# Side-chain chemistry at a nanobody interface with microsporidian LSm1

The site on the microsporidian U6 snRNA-associated Sm-like protein LSm1 posed a mixed chemical problem. Its strands presented aliphatic, sulfur-containing and aromatic side chains, while the adjoining loops carried several carboxylates and an arginine. A binder had to cover the nonpolar surface without leaving the nearby charges deprived of both water and partners.

Target sequence: MASGDFDDTRDYEKYLEQEVVVMLRDGRYLYGVMKSFDQFNSVTLDGVIERIFHDTRYAERRHELFIIRGENITMIGLSPPDVEEGLEQADFWALKNEILGL

Starting nanobody (VHH): QLQLVESGGGLVQPGGSLRLSCAASGFTVRYYNMAWVRQPHGKGLEYIATIYIISVFKWYSDSVKGRFTISRDNAKNTLYLQMNSLKPEDTAMYYCARLRFGLDDPEIVYKGQGTQVTVSS

Modelled complex:
């Protein structure tokens, strides 16, 4: 992770009970409602949509509850789960394998 | 066929402002992670700002944070860098770039020819 905005002073309280998107270190995006966080910035999301993006395509899968360790979070922002127009939905495992070069 | 053309550079006094533009052709900027990078004379490239596919996410290096703003205009297929409170240390050739992110550090896939910014009295 490059030096910049991410690491030292985060105020997650503004995200409680809000629709958020979480960018993970491994390139995945998790959308959901933030239900809690702890002193180490681990967060709990409810109603989770996991997404990956590659070129003009995305893929998703759903979870009910997701606990994310703070060390895996690159960024959090306020966002509804809507996908911007123009992206084409693909099969999750097919797209993931393409990203991984398999 | 893919092309990135930067413009808007020039000579400006310290404390001044410039707005750089990057017109893209051959691909649609909204679908990619895009960045501004700069190269001071005789030095390596420095990543300074990134706008991600999910546009609420933007990244800035410590050297420009609070002074520079990256944005894009999807209708014009154009990336922008608003540079305020310019310092002599900001003097460099500025490039826009299309990035690839994945398991590795970001990689520049395409880069334009650059536009020179000179901050001098």
């Amino acid at each position: 992770m490059a030096s910049g905005d991410f690491d030292d002073t985060r105020d997650y309280e503004k995200y409680l009970e809000q629709e958020v998107v979480v960018m993970l270190r491994d390139g995945r995006y998790l959308y959901g409602v933030m239900k809690s966080f702890d002193q180490f910035n681990s967060v709990t999301l409810d109603g989770v949509i996991e997404r990956i993006f590659h070129d003009t395509r995305y893929a998703e899968r759903r979870h009910e509850l997701f606990i994310i360790r703070g060390e895996n979070i690159t960024m959090i922002g306020l966002s509804p789960p809507d996908v911007e127009e123009g992206l084409e939905q693909a099969d999750f495992w097919a797209l993931k394998n393409e990203i991984l070069g398999l | 066929q893919l092309q990135l053309v930067e413009s808007g550079g020039g000579l400006v006094q310290p404390g001044g402002s410039l707005r750089l533009s990057c017109a893209a052709s051959g691909f649609t900027v909204r679908y990619y992670n895009m960045a501004w990078v700069r190269q001071p004379h005789g030095k390596g490239l420095e990543y300074i700002a990134t706008i991600y596919i999910i546009s609420v996410f933007k990244w800035y290096s410590d050297s420009v944070k609070g002074r520079f703003t990256i944005s894009r205009d999807n209708a014009k297929n154009t990336l922008y860098l608003q540079m305020n409170s310019l310092k002599p240390e900001d003097t460099a050739m500025y490039y826009c770039a299309r990035l690839r992110f994945g398991l590795d550090d970001p990689e520049i896939v395409y880069k334009g020819q650059g536009t020179q910014v000179t901050v001098s009295s």

All structures and binding outcomes described here were computed rather than measured. Numbering is sequential along each chain, not by an antibody scheme, and residues belong to the binder unless assigned to the target. Each trial modified the baseline, the best design up to that point.

## Trial 1: Tyr31Gln + Trp59His

Tyr31, in the first complementarity-determining region (CDR1), lay against target Thr56, Gly86 and Leu87. Trp59, at the end of CDR2, covered target Ala2, Ser3, Gly4 and Phe6. According to the prediction, the variant bound worse than the starting design. No reliable pose emerged, but either smaller, more polar side chain may have given up useful packing.

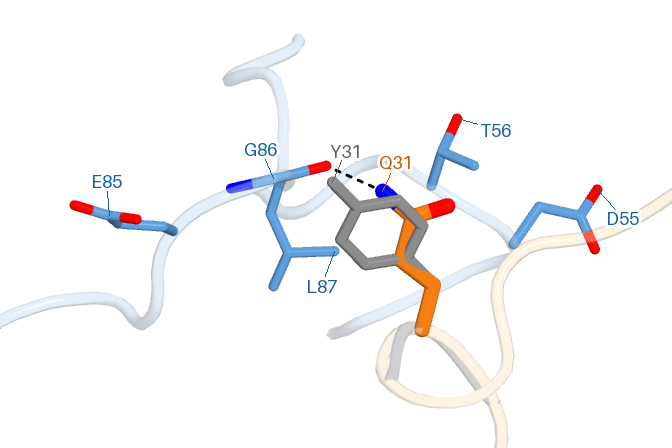
Tyr31Gln near target Thr56, Gly86 and Leu87, with the old side chain gray, the new one orange and target residues blue. Each close-up shows one of several predicted models, with close polar atoms joined by dashes; the text follows the consensus of the predictions, so the two can differ.

## Trial 2: Tyr31Trp + Phe57Val

Tyr31 touched the target's loops, whereas Phe57 in CDR2 rested on target strand residues Val21, Met23, Tyr29, Met75 and Ile76. With these mutations, the binder was expected to bind less tightly. Its placement was uncertain. Valine probably covered less of the strands, although the bulkier tryptophan could also have contributed.

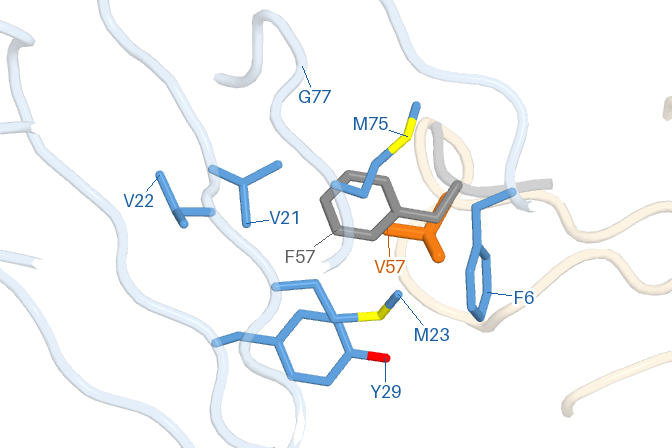
Phe57Val beside target Val21, Met23, Tyr29 and Met75.

## Trial 3: Arg30Asp + Ile54Trp

Arg30 in CDR1 formed a salt bridge with target Glu84 and a hydrogen bond to the backbone of target Glu85. Ile54 in CDR2 contacted target Tyr29 and Phe53. This pair was modelled as binding more loosely. No dependable structure distinguished the plausible causes, repulsion between carboxylates and crowding by tryptophan.

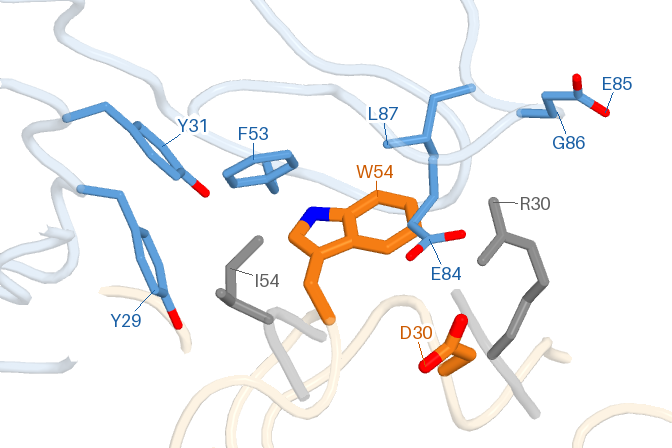
Arg30Asp + Ile54Trp with target Tyr29, Phe53, Glu84 and Glu85.

## Trial 4: Arg30Lys

Lysine replaced the arginine that engaged target Glu84 and Glu85. Relative to the baseline, computed affinity was raised, and the mutation was carried forward. Lys30 kept the salt bridge but lost the backbone hydrogen bond. Elsewhere, Ile53 reached target Tyr29, Trp59 reached target Asp5, and Lys58 formed a backbone-to-backbone hydrogen bond with target Asp7. The slimmer cation may have let the interface settle while preserving the charge pair.

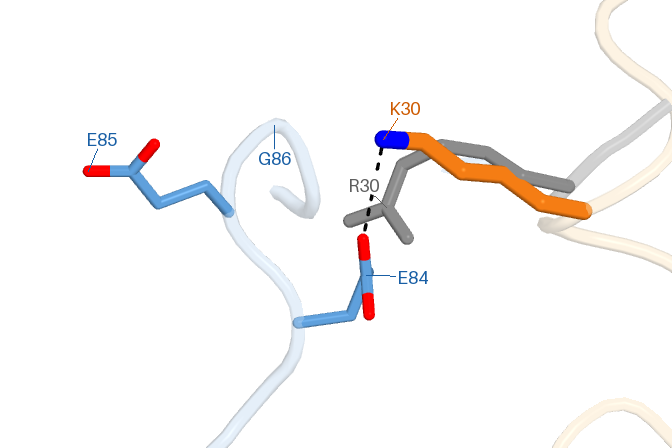
Arg30Lys beside target Glu84, Glu85 and Gly86.

## Trial 5: Tyr32Thr + Ile53Phe

Tyr32 in CDR1 leaned on target Asp55, and Ile53 in CDR2 on target Tyr29 and Phe53. Predicted affinity for the variant went down. The complex could not be modelled confidently, leaving both lost packing at position 32 and excess bulk at position 53 as possible reasons.

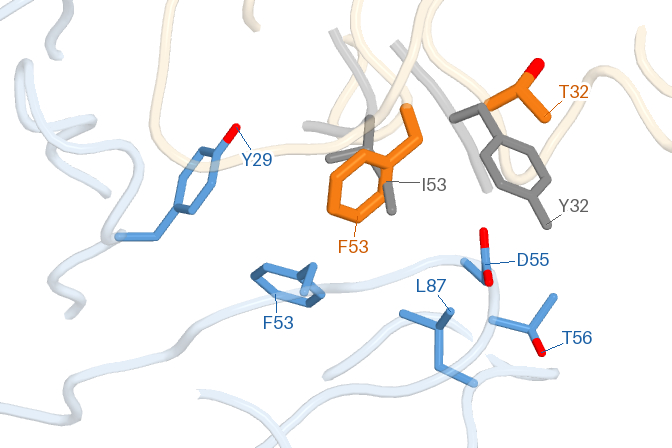
Tyr32Thr + Ile53Phe with target Tyr29, Phe53 and Asp55.

## Trial 6: Phe57Met

Phe57, seated on the hydrophobic strands around target Met23, was changed alone. Predicted binding was severely impaired. Although no trustworthy pose was obtained, the result suggested that hydrophobicity was insufficient here, since a flexible chain lacks the ring's rigid, flat surface.

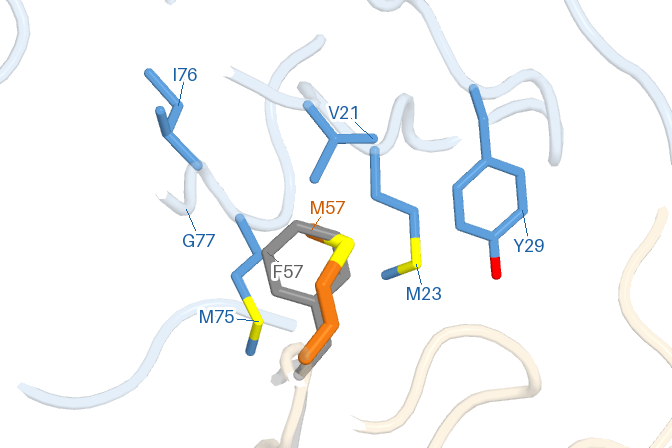
Phe57Met among target Val21, Met23, Tyr29 and Met75.

## Trial 7: Ile54Val + Asp104Glu

Ile54 lay against target Tyr29 and Phe53, while Asp104 in CDR3 only grazed target Arg25. The prediction had this variant binding better, and it became the baseline. Val54 kept the aromatic neighbors and added target Val21, and Glu104 formed a salt bridge with target Arg25, although a backbone hydrogen bond between Asp62 and target Ser3 disappeared. Glutamate's extra methylene plausibly supplied the necessary reach, but the gain could not be assigned to either mutation alone.

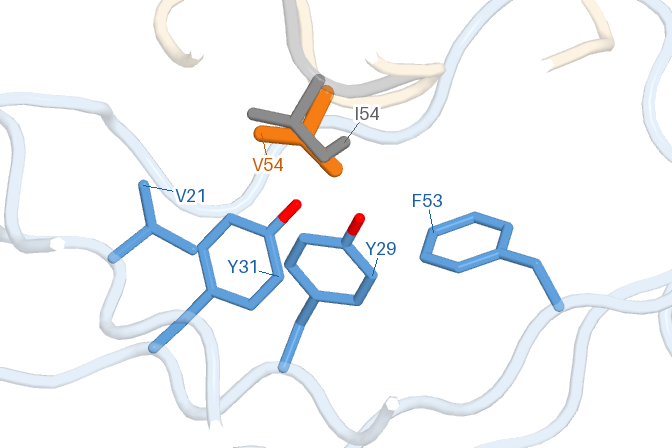
Ile54Val with target Val21, Tyr29 and Phe53.

## Trial 8: Asn33Tyr + Val56Ala

Asn33 in CDR1 made marginal contact with target Tyr29, as did Val56 in CDR2 with target Val21, Gly77 and Leu78. With both replaced, the binder was expected to bind far less tightly. Its pose was unresolved, and such light original contacts did not explain the loss.

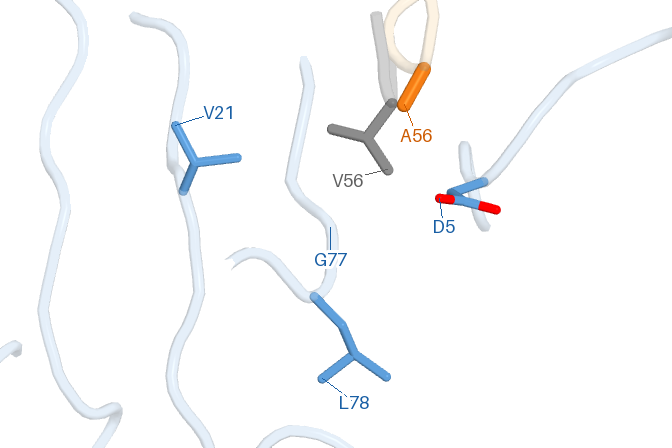
Val56Ala near target Val21, Gly77 and Leu78.

## Trial 9: Tyr52Phe

Tyr52 in CDR2 contacted target Met23 and Met75. Without its hydroxyl, the binder was modelled as holding the target more loosely. Phe52 retained target Met23 but exchanged target Met75 for Met1, suggesting that the hydroxyl extended or oriented the contact with the strands.

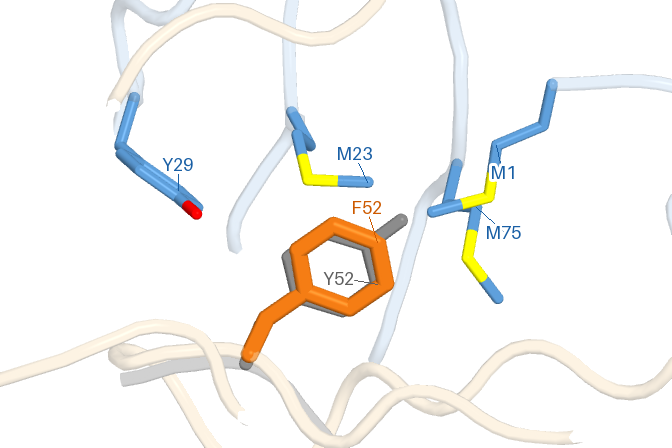
Tyr52Phe with target Met1, Met23 and Met75.

## Trial 10: Tyr52Val

Valine removed the whole ring that met target Met23 and Met75. Computed affinity was greatly lowered relative to the baseline. No reliable geometry was available, but the larger penalty than with phenylalanine implied that the ring itself mattered, consistent with favorable packing between aromatics and methionine.

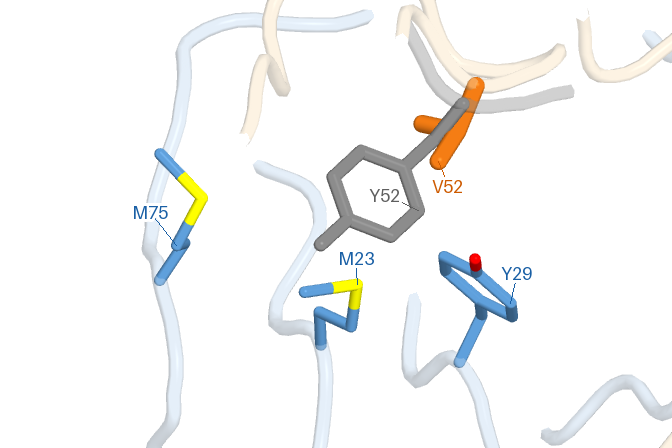
Tyr52Val beside target Met23, Tyr29 and Met75.

## Trial 11: Tyr31His + Tyr52Pro

In this baseline, Tyr31 hydrogen-bonded to the backbone of target Glu85 and lay on target Gly86 and Leu87, while Tyr52 met the target methionines. Predicted affinity fell sharply. The variant had no well-defined pose. Proline removed the ring at position 52 and may have distorted CDR2, while histidine's share remained unknown.

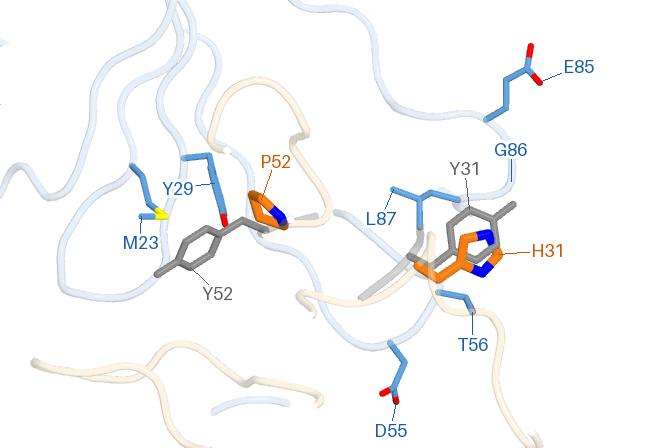
Tyr31His + Tyr52Pro with target Met23, Glu85, Gly86 and Leu87.

## Trial 12: Tyr31Asp + Leu99Asp

Tyr31 adjoined the target's Glu85 loop, whereas Leu99 in CDR3 had no persistent target contact. Modelled binding was strongly impaired, and the arrangement of the complex was uncertain. Asp31 may have been repelled by the acidic loop, or Asp99 may have disturbed the nanobody's own packing.

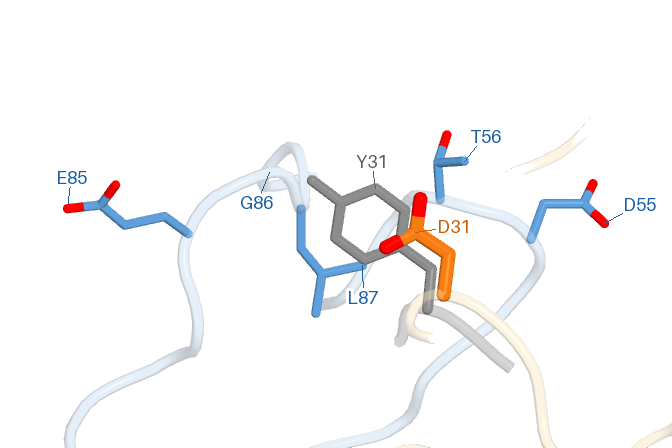
Tyr31Asp near target Asp55, Glu85 and Leu87.

## Trial 13: Phe57Trp

Phe57 now contacted target Val21, Val22, Met23, Tyr29, Met75 and Ile76. According to the prediction, the tryptophan variant bound far worse. It could not be placed with confidence. Together with the methionine result, this pointed to a site matched to phenylalanine's size and shape.

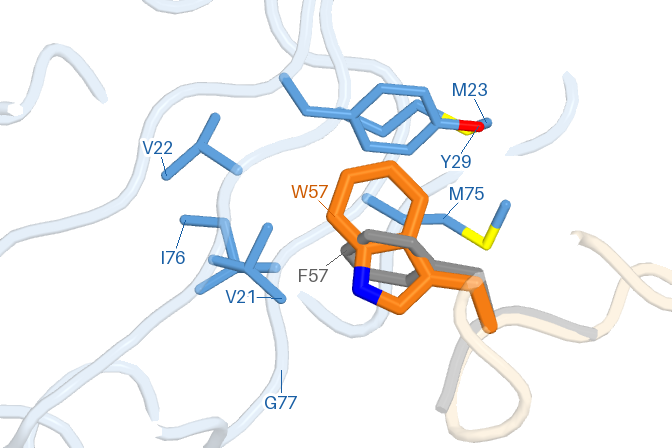
Phe57Trp, laid onto the baseline pose, with target Val21, Met23, Tyr29 and Met75.

## Trial 14: Tyr52Arg + Ile53Trp

Tyr52 covered target Met23 and Met75, and Ile53 touched target Phe53. With these mutations, much weaker binding was expected. No credible pose resulted, though a charge against the methionines and added bulk next door were both plausible liabilities.

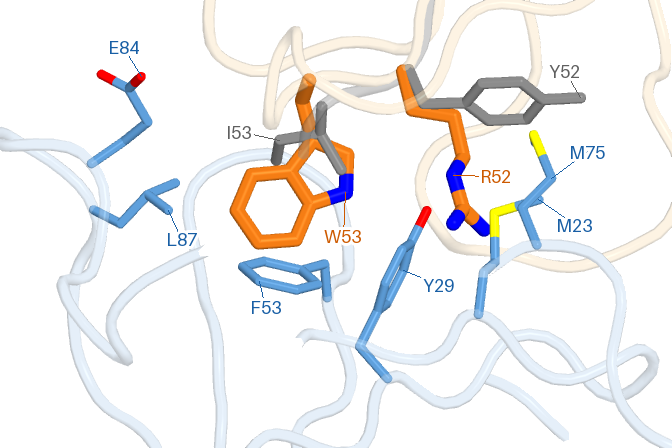
Tyr52Arg + Ile53Trp, laid onto the baseline pose, with target Met23, Phe53 and Met75.

## Trial 15: Leu103Gly

Leu103 in CDR3 rested against target Asp26. The glycine variant was modelled as binding about as well as the baseline, and leucine was retained. Gly103 only brushed target Arg25, Asp26 and Gly27. Lys30 and Tyr31 gained packing against target Glu84, while Trp59 lost target Met1. Leucine beside a carboxylate probably contributed little, or these shifts offset its removal.

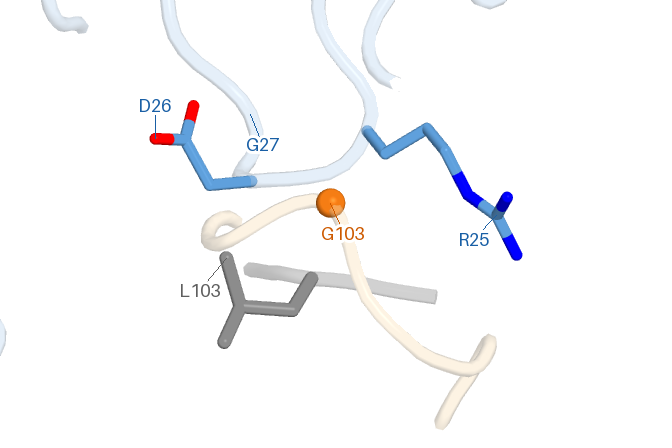
Leu103Gly beside target Arg25, Asp26 and Gly27.

## Trial 16: Tyr32His + Phe101Arg

Tyr32 contacted target Asp55, and Phe101 in CDR3 spanned target Phe53, His54 and Asp55. Computed affinity was markedly lowered. His32 preserved its contact, and Tyr31 gained a hydrogen bond to the backbone of target Gly86, but Arg101 merely skimmed target Phe53 and Ile99. Lost aromatic packing at position 101 was a likely contributor, although it was not tested separately.

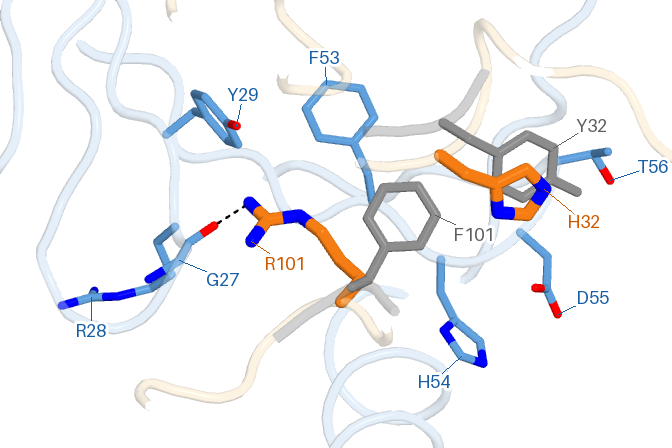
Tyr32His + Phe101Arg with target Phe53, His54 and Asp55.

## Trial 17: Tyr52Val + Glu104Tyr

Tyr52 lay on the target methionines, and Glu104 paired with target Arg25. Predicted affinity dropped steeply, with no dependable pose. Tyr52Val had already caused a large loss alone, so any cost of removing the salt bridge was obscured.

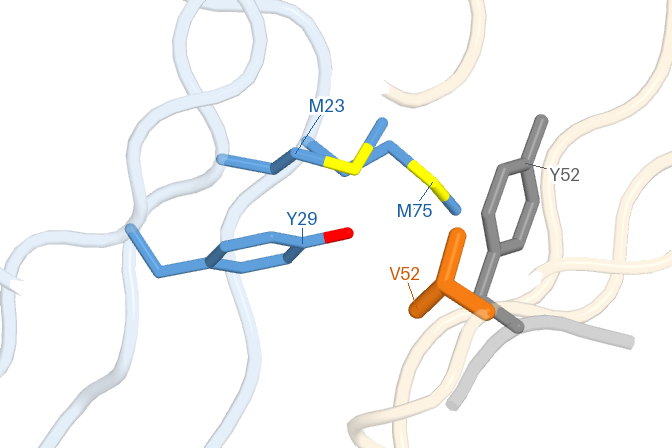
Tyr52Val with target Met23, Tyr29 and Met75.

## Trial 18: Tyr31Thr

Threonine replaced the tyrosine that engaged target Glu85, Gly86 and Leu87. Binding was predicted to be impaired. Thr31 touched target Thr56 and Leu87, and Asp62 regained its backbone hydrogen bond with target Ser3. The short side chain no longer engaged target Glu85 or Gly86, so reduced coverage of that loop probably explained the decline.

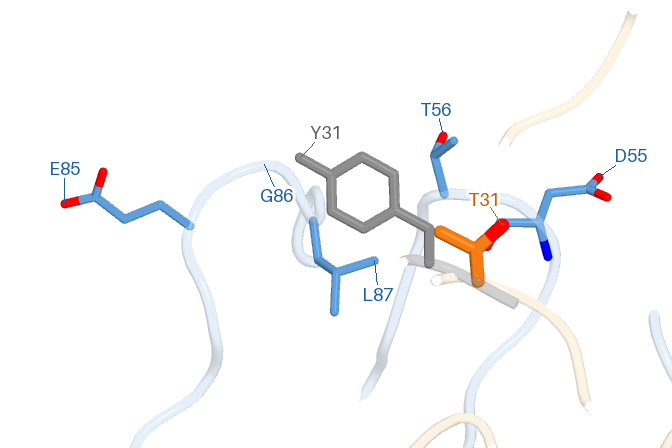
Tyr31Thr near target Thr56, Glu85, Gly86 and Leu87.

## Trial 19: Tyr31Phe + Met34Ile

Tyr31 hydrogen-bonded to the backbone of target Glu85 and covered target Gly86 and Leu87, while Met34, also in CDR1, made no lasting target contact. According to the prediction, the variant bound better, and both mutations were kept. Phe31 gave up the hydrogen bond but lay against target Thr56, Glu84, Glu85, Gly86 and Leu87, while Trp59 lost target Met1. Broader ring packing may have outweighed the hydroxyl, although an indirect effect of Ile34 could not be excluded.

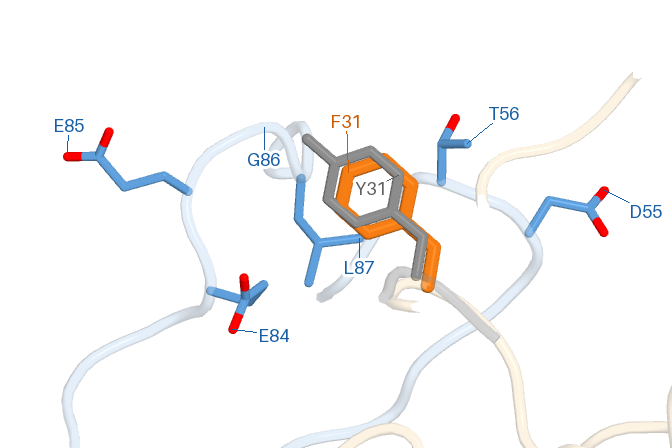
Tyr31Phe with target Thr56, Glu84, Glu85, Gly86 and Leu87.

## The resulting design and the target's preferences

The best design carried Arg30Lys + Tyr31Phe + Met34Ile + Ile54Val + Asp104Glu. It was predicted to bind far better than the starting nanobody, with moderate confidence in the modelled interface.

Final sequence: QLQLVESGGGLVQPGGSLRLSCAASGFTVKFYNIAWVRQPHGKGLEYIATIYIVSVFKWYSDSVKGRFTISRDNAKNTLYLQMNSLKPEDTAMYYCARLRFGLEDPEIVYKGQGTQVTVSS

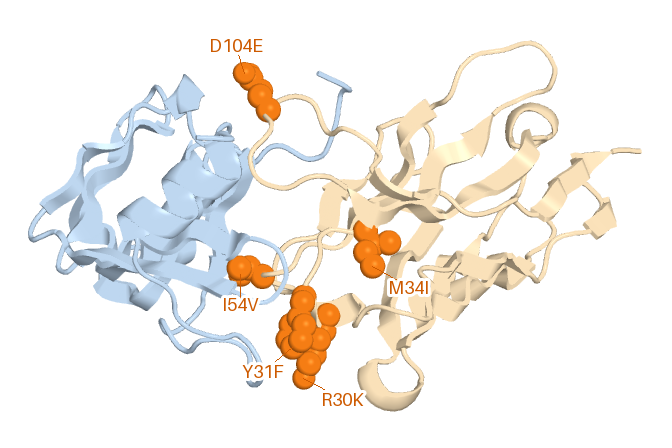
The final complex, with the target pale blue, the binder pale orange and side chains that differ from the start as orange spheres.

The predictions favored closely fitted aromatic rings over the target's hydrophobic strands. The clearest evidence supported phenylalanine at position 57 and tyrosine at position 52, both against target Met23 and Met75. Paired mutations suggested, less directly, compact aliphatic residues at positions 53 and 54 beside target Phe53, and retention of Tyr32 and Phe101 around target Asp55.

Along the target's loops, the models favored a six-membered aromatic ring at position 31 and complementary charges: lysine at position 30 for target Glu84 and, with its benefit unseparated from that of Val54, glutamate at position 104 for target Arg25. Trp59 covered the target's N-terminal segment and Lys65 paired with target Asp5, though neither was tested alone.

The predictions argued against shrinking the rings at positions 31 and 52 or substituting Phe57. More tentatively, they disfavored bulky aromatics at positions 53 and 54, acids facing the target's glutamate-rich loop, and arginine in place of a packed ring. Every retained mutation was conservative, adjusting reach or shape while largely preserving the side chain's chemistry.